The target is the secretion system C-terminal sorting domain-containing protein from Cellulophaga.

Target sequence: MKKIYLILLMVFTFSLSGQELVENRANNTEITGFKLYPNPTFNDVVYITTKDNLKKNIQVYDLLGELVLQVNSHYKELNISKLDAGVYIVQVTENNKTTSRKLVVK

Starting minibinder sequence: SKKEEYLDQSDDYMGRYLQIAADIRERAKDFPELKRQAESVLESHFDALMAAGDGDPTDPDEMDKALEKMKKLIQELEAFQAFVKAASEALAAQ

Structure prediction before any mutation:
């Protein structure tokens, strides 16, 4: 009981505008020619294409940051039939480069 | 170019969200009320982070405004992450 009020109080006090350091771009966002389409999508398949079209690790995360789909493939087609309607982050790694994009499933 | 820098930084903020969210979920998983609070905060910040980029800005000033909004959202999540760490440790010591 007392602990729940403590937790709620702590949350209320976390309004900070700190500085920060954002250069965590080691090797992502540099997949040349990256495209994800259609977006938004009404279909069970979307297409991921890149200039080099190498084998890709594709990870799809929901709004809580949980991994809900993972595929290793060199095909452009990604089957998303398992995804409910919603917004996701699609993270693609190709040749040690990583790109993240929003995917809207309707 | 300015557009490339914007896309790189926006991508970075999405990756940071995923890392922070994973940590928060793991720390809160065994504490039902903390977990419900964490899920609410994550959902609202995810929606706001995605909305900040929805304009597909082509104007440098709009790109800067979007990035600043994303930065503030991530900073808020980092503060909440610290709170979840402290709260979960206090609860575990019970």
């Amino acid at each position: 009981m007392k602990k729940i009020y403590l937790i709620l109080l702590m949350v209320f006090t976390f309004s900070l505008s700190g500085q920060e350091l954002v250069e965590n771009r080691a090797n992502n966002t540099e997949i040349t020619g990256f495209k994800l389409y259609p977006n938004p999508t009404f279909n069970d398949v979307v297409y991921i294409t890149t200039k080099d079209n190498l084998k890709k690790n594709i990870q799809v995360y929901d709004l809580l940051g949980e991994l809900v789909l993972q595929v290793n493939s060199h095909y452009k087609e990604l089957n998303i039939s398992k995804l409910d309607a919603g917004v996701y982050i699609v993270q693609v790694t190709e040749n040690n480069k990583t790109t993240s994009r929003k995917l809207v499933v309707k | 170019s300015k557009k490339e820098e914007y896309l790189d930084q926006s991508d970075d903020y999405m990756g940071r969200y995923l890392q922070i969210a994973a940590d928060i979920r793991e720390r809160a998983k065994d504490f039902p009320e903390l977990k419900r609070q964490a899920e609410s905060v994550l959902e609202s910040h995810f929606d706001a982070l995605m909305a900040a980029g929805d304009g597909d800005p082509t104007d440098p000033d709009e790109m800067d405004k979007a990035l600043e909004k994303m930065k503030k959202l991530i900073q808020e999540l980092e503060a909440f992450q610290a709170f979840v760490k402290a709260a979960s440790e206090a609860l575990a010591a019970q």

All structures and changes in binding described here are computational predictions rather than measurements.

## Mutant 1

Swapping in Asp8Glu is predicted to leave an equally good binder, so the starting design remains the reference. In binder helix 1, Asp8 forms a salt bridge with target Arg25 but lies near the like-charged target Glu30. The longer glutamate rests against Glu30 in a shifted pose, giving up the bridge at no apparent net cost.

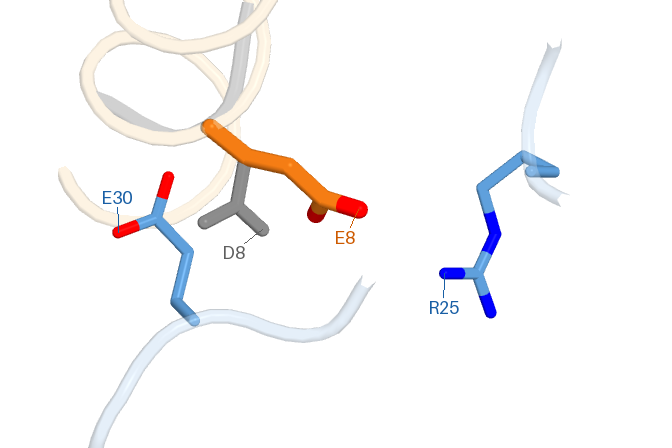
Asp8Glu near target Arg25 and Glu30, with the old side chain gray, the new one orange and target residues blue. Throughout, dashed lines are the polar contacts of just the one model drawn; the text follows the consensus of the predictions, so the two can differ.

## Mutant 2

Asp11Thr yields a far looser binder in the model. Asp11, in helix 1, lies against target Thr99 and Ser100 and hydrogen-bonds to the latter's backbone and side chain. The mutant cannot be placed reliably; threonine's branch near the backbone may fit poorly beside this strand.

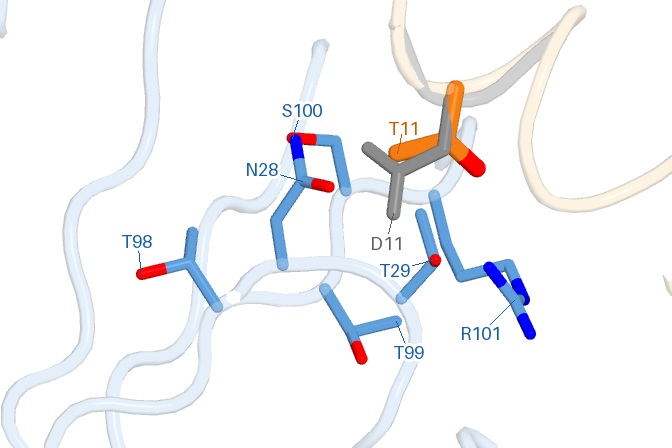
Asp11Thr overlaid on the reference pose, beside target Thr99, Ser100 and Arg101.

## Mutant 3

Arg25Leu seems to hurt predicted binding. The binder's Arg25, in helix 1, hydrogen-bonds to the backbone of target Leu64 and Gly65 and lies along Leu64 and Glu66. A leucine side chain cannot donate those bonds, which may explain why the mutant's placement is uncertain.

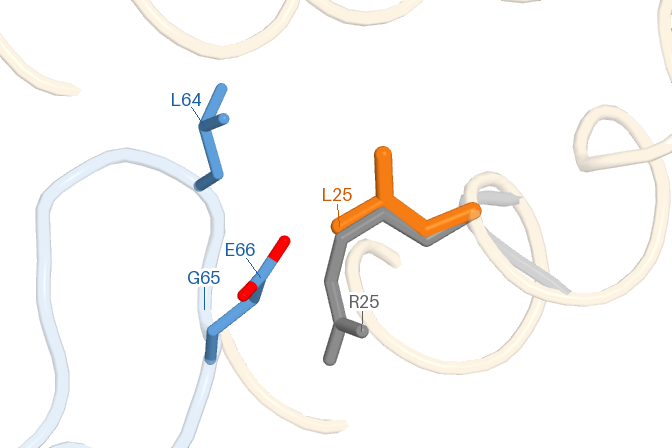
Arg25Leu overlaid on the reference pose, beside target Leu64, Gly65 and Glu66.

## Mutant 4

Gly15Ala+Glu39Asp+Phe46Gln+Met50Arg is predicted to reduce affinity sharply, leaving no dependable pose. In the reference, Gly15 of helix 1 grazes target Gln91. From helix 2, Glu39 meets target Leu64, Phe46 covers Leu63, Val87, Tyr88 and Ile89, and Met50 contacts Val87, Ile89 and Lys102. Polar replacements over this hydrophobic patch are a plausible cause, though no mutation is isolated.

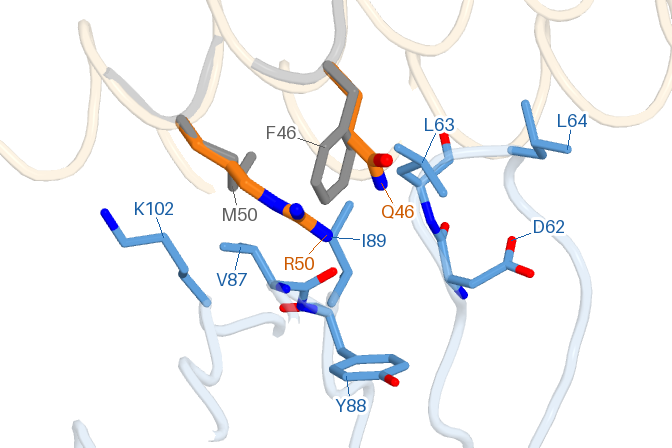
Phe46Gln and Met50Arg overlaid near target Leu63, Val87, Ile89 and Lys102.

## Mutant 5

Should the binder carry Gly53Val, its affinity is expected to rise, and this mutant becomes the reference. Gly53, in a loop, has no lasting target contact, whereas valine lies against target Lys102 and makes a backbone hydrogen bond to it. Binder Asp12 also gains contact with target Arg25. Valine may both add packing surface and restrain the loop.

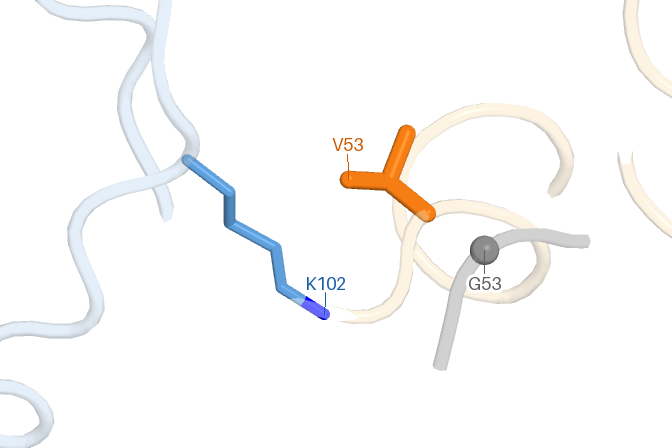
Gly53Val beside target Lys102.

## Mutant 6

With Met14Tyr, modelled association is strongly disfavored relative to the reference. Met14 extends from helix 1 onto target strand residues Ile89, Ser100 and Arg101. The mutant has no well-defined placement, suggesting that a rigid aromatic ring cannot fit where the flexible methionine lies.

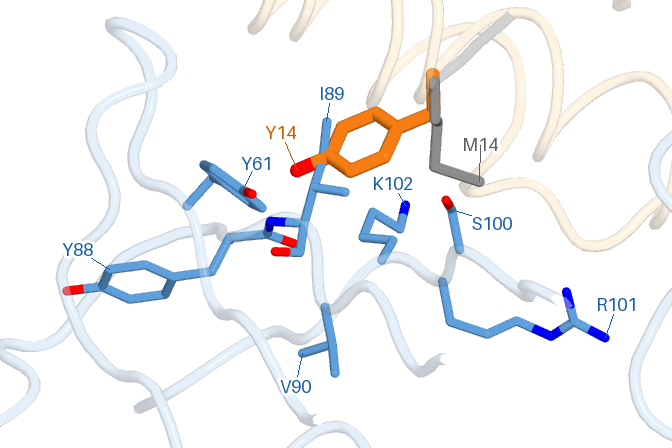
Met14Tyr overlaid on the reference pose, near target Ile89, Ser100 and Arg101.

## Mutant 7

Introducing Ala21Val is predicted to leave a much weaker binder. Ala21, in helix 1, only brushes target Leu64 and Gly65, yet the pose becomes unreliable with valine. The helix probably passes too close to this loop to admit a branched side chain.

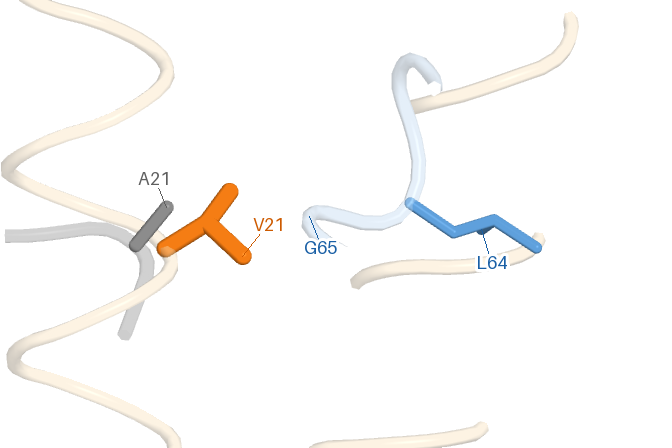
Ala21Val beside target Leu64 and Gly65.

## Mutant 8

Asp8Ala+Asp12Tyr+Met50Ile+Pro60Asp yields a far looser predicted complex of uncertain geometry. In the reference, Asp8 lies near target Glu30, Asp12 contacts target Arg25, and Pro60 in helix 3 has no persistent partner. Met50 covers target Val87, Ile89 and Lys102, with a backbone hydrogen bond to Lys102. Isoleucine may lack methionine's reach, but its effect cannot be separated from the others.

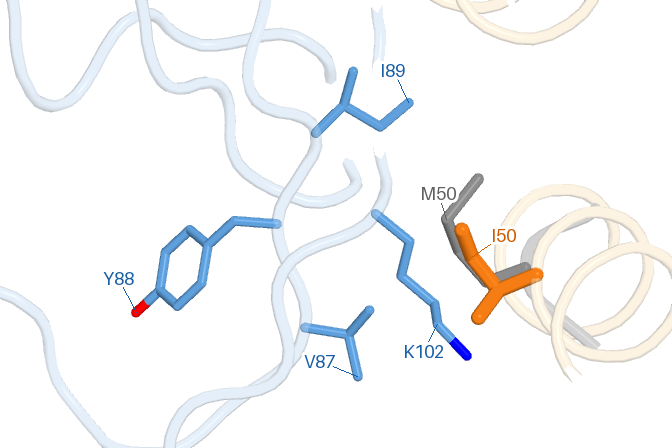
Met50Ile beside target Val87, Tyr88, Ile89 and Lys102.

## Mutant 9

Met14Arg appears to hurt computed binding severely, and no trustworthy pose emerges. Replacing methionine here would put a positive charge against target Ile89 and near target Arg101. Together with the tyrosine result, this suggests a site suited to nonpolar side chains of moderate size.

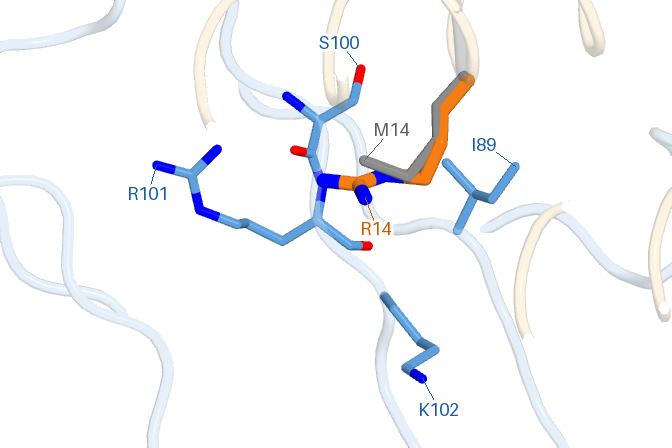
Met14Arg overlaid on the reference pose, near target Ile89, Ser100 and Arg101.

## Mutant 10

Asp11Leu, compared with the reference, is predicted to reduce affinity greatly. Leucine cannot reproduce aspartate's hydrogen bonds to target Ser100, and the mutant's position is unresolved. As with threonine, a branched side chain may also crowd the strand.

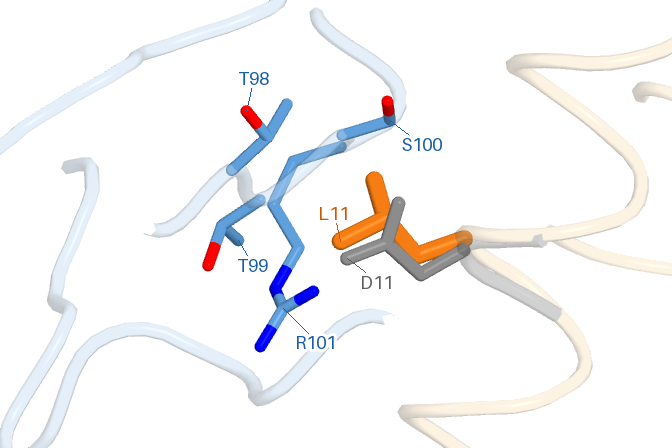
Asp11Leu overlaid on the reference pose, beside target Thr99 and Ser100.

## Mutant 11

Should the binder carry Asp11Ser, its predicted affinity rises substantially, making this the new reference. Serine keeps the contact with target Ser100 and the bond to its backbone, but loses the bond to its side chain and the Thr99 contact. The pose shifts: binder Asp8 now rests on target Glu30, and Asp12 stops packing against target Arg25. A small, unbranched hydrogen-bonding residue may let the helix seat better.

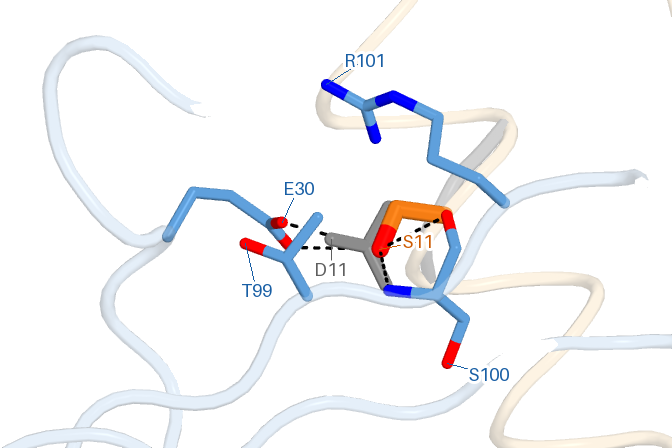
Asp11Ser in the new pose, near target Glu30, Thr99 and Ser100.

## Mutant 12

With Glu43Lys, computed association is on par with the reference, which is retained. Despite a shift in pose, either residue reaches from helix 2 to target Leu63 and Leu64. The contact probably uses the side chain's hydrocarbon portion rather than its charge.

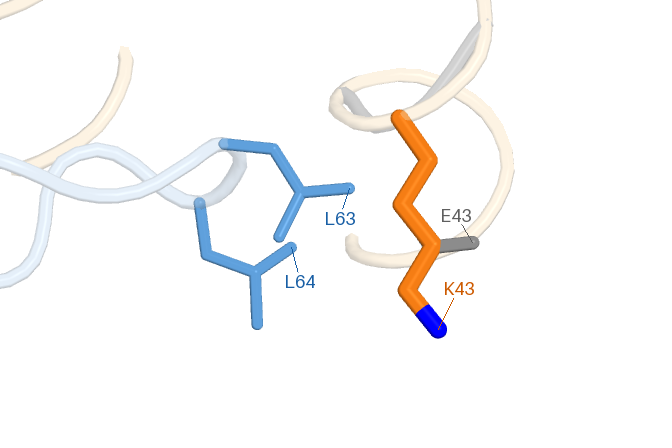
Glu43Lys in the new pose, beside target Leu63 and Leu64.

## Mutant 13

Swapping in Asp8Tyr+Arg25Asn+Met50Glu+Glu78Val is expected to leave a far weaker binder, and the model cannot settle on a pose. Asp8 previously touches target Glu30, while Glu78 in helix 3 has no stable target contact. Asparagine may be too short to replace arginine's bonds to target Leu64 and Gly65, and Glu50 would bring charge onto target Val87 and Ile89. Either could contribute.

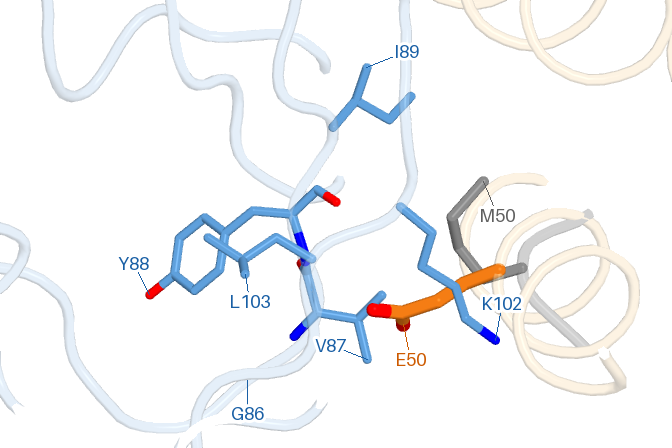
Met50Glu overlaid on the reference pose, near target Val87, Ile89 and Lys102.

## Mutant 14

Asp12Arg+Arg16Tyr+Gln19Asp+Gln75Val yields a binder predicted to match the reference and is not carried forward. As the pose shifts, the salt bridge to target Arg25 passes along helix 1 from position 12 to Asp19, where glutamine made only glancing contact. Tyr16 replaces a like charge near that arginine, packing against it and bonding to its backbone. Arg12 merely skims the target, and position 75 remains unengaged. Gains and losses apparently cancel.

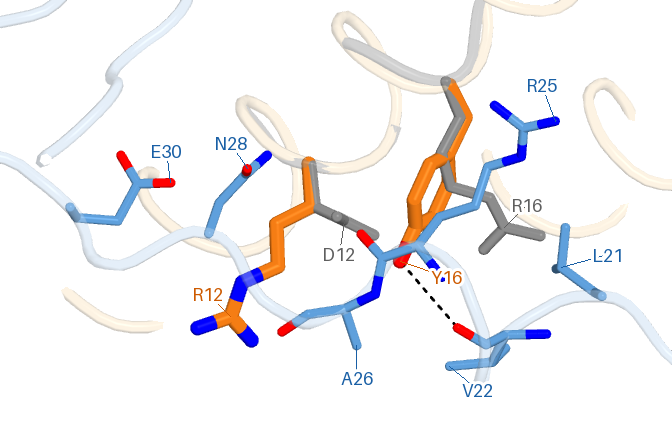
Arg16Tyr and Asp12Arg near target Arg25, Ala26, Asn28 and Glu30.

## Mutant 15

Asp8Asn+Asp12Gln+Met14Leu+Val53Ser seems to help predicted binding and becomes the reference. Asn8 keeps contact with target Glu30 without the like charge, while Gln12 trades a salt bridge with target Arg25 for a hydrogen bond to Glu30. Leu14 retains methionine's partners, and binder Leu18 gains target Gln91 in the shifted pose. Ser53 loses the backbone bond to target Lys102. Reduced repulsion near Glu30 may explain the gain, although no single mutation can be credited.

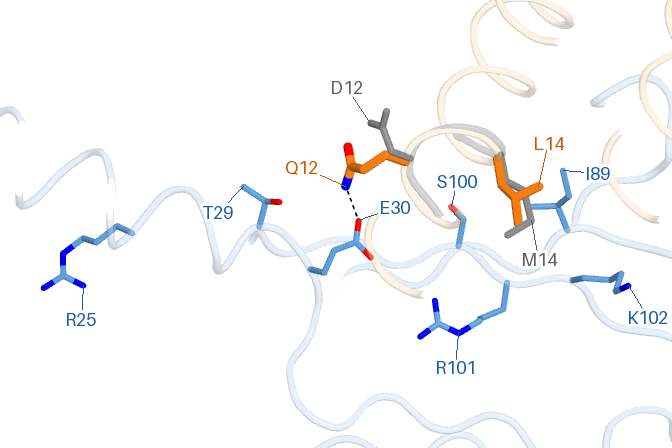
Met14Leu and Asp12Gln near target Glu30, Ile89, Ser100 and Arg101.

## Mutant 16

With Ser11Thr+Gln12Tyr+Leu42Ile+Glu43Lys, modelled association is strongly disfavored. Thr11 keeps serine's hydrogen bonds to target Glu30 and Ser100, but Tyr12 loses glutamine's bond to Glu30. In helix 2, Ile42 still meets target Leu64, and Lys43 touches Leu64 as well as Leu63. Binder Leu14 and Leu18 lose target Ile89 and Gln91, respectively, suggesting that helix 1 sits less snugly.

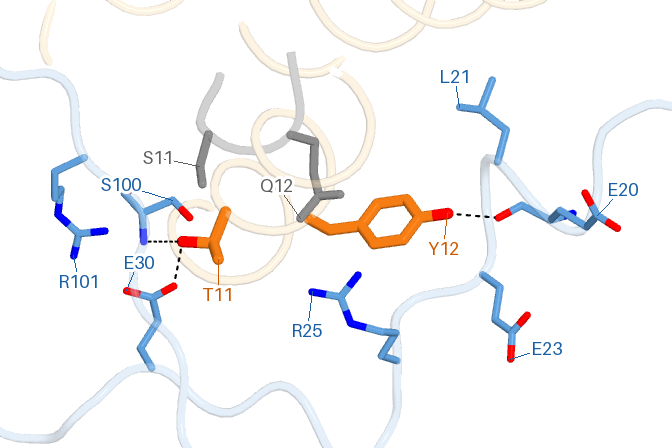
Ser11Thr and Gln12Tyr near target Glu23, Glu30 and Ser100.

## Mutant 17

Introducing Glu43Arg is predicted to leave an equally good binder, and the reference stands. Arginine lies against target Leu63 just as glutamate does, again suggesting that charge matters little here.

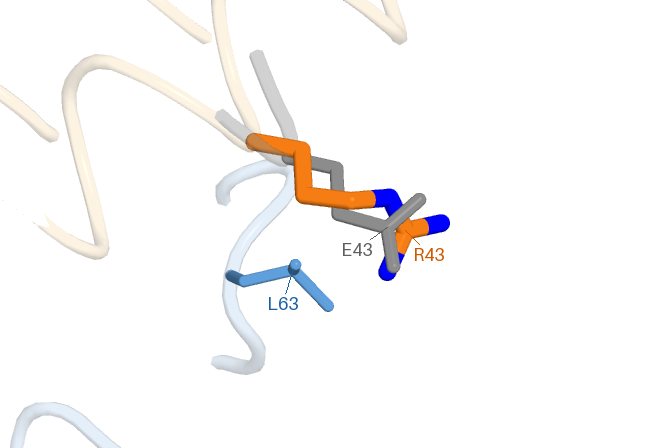
Glu43Arg beside target Leu63.

## Mutant 18

Ser11Thr alone yields a looser binder in the model. Threonine preserves serine's hydrogen bonds and adds packing against target Thr99 and Ser100, yet binder Gln12 loses its bond to target Glu30 and Leu18 loses target Gln91. New contacts from binder Leu7 to Glu30 and from Ser53 to target Lys102 do not compensate. The extra methyl group may disturb the helix's fit, plausibly explaining part of the larger loss in mutant 16.

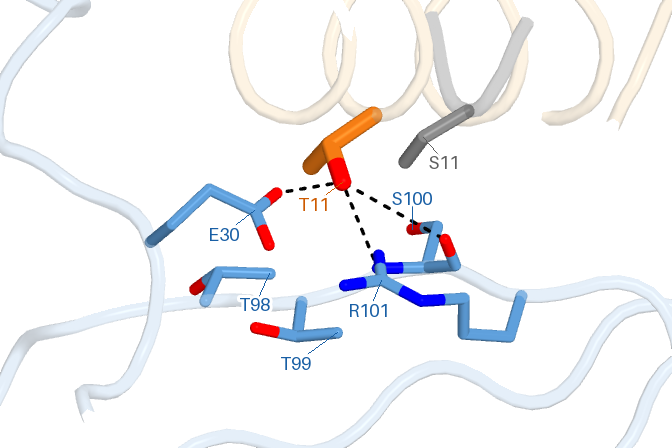
Ser11Thr near target Glu30, Thr99 and Ser100.

## The design and the target's preferences

The best design overall is mutant 15, predicted to bind far better than the start. It carries Asp8Asn+Asp11Ser+Asp12Gln+Met14Leu+Gly53Ser.

Final sequence: SKKEEYLNQSSQYLGRYLQIAADIRERAKDFPELKRQAESVLESHFDALMAASDGDPTDPDEMDKALEKMKKLIQELEAFQAFVKAASEALAAQ

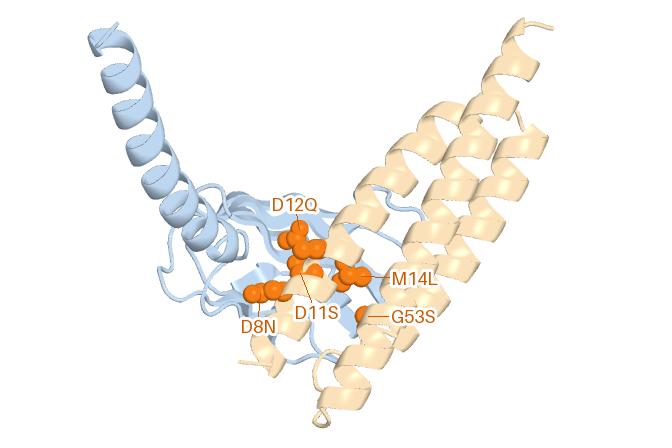
The final complex, with the target pale blue, the binder pale orange and side chains that differ from the start as orange spheres.

The predictions favor a nonpolar center, with binder Leu14 or Met14, Leu18, Phe46 and Met50 covering the target strands around Ile89. The target loop from Leu63 to Gly65 takes backbone hydrogen bonds from binder Tyr17 and Arg25 and packing from Glu39, Leu42 and position 43, where long side chains of either charge are tolerated. Small residues are preferred at close approaches: serine at binder position 11 and alanine at 21. Neutral amides at 8 and 12 appear to suit target Glu30, though only tested in combination. Valine improves on glycine at 53, but the best design manages with serine.

The predictions disfavor threonine or leucine at binder position 11, tyrosine or arginine at 14, valine at 21 and loss of arginine at 25. Replacing Phe46 or Met50 also looks risky, although that evidence comes only from combined mutations.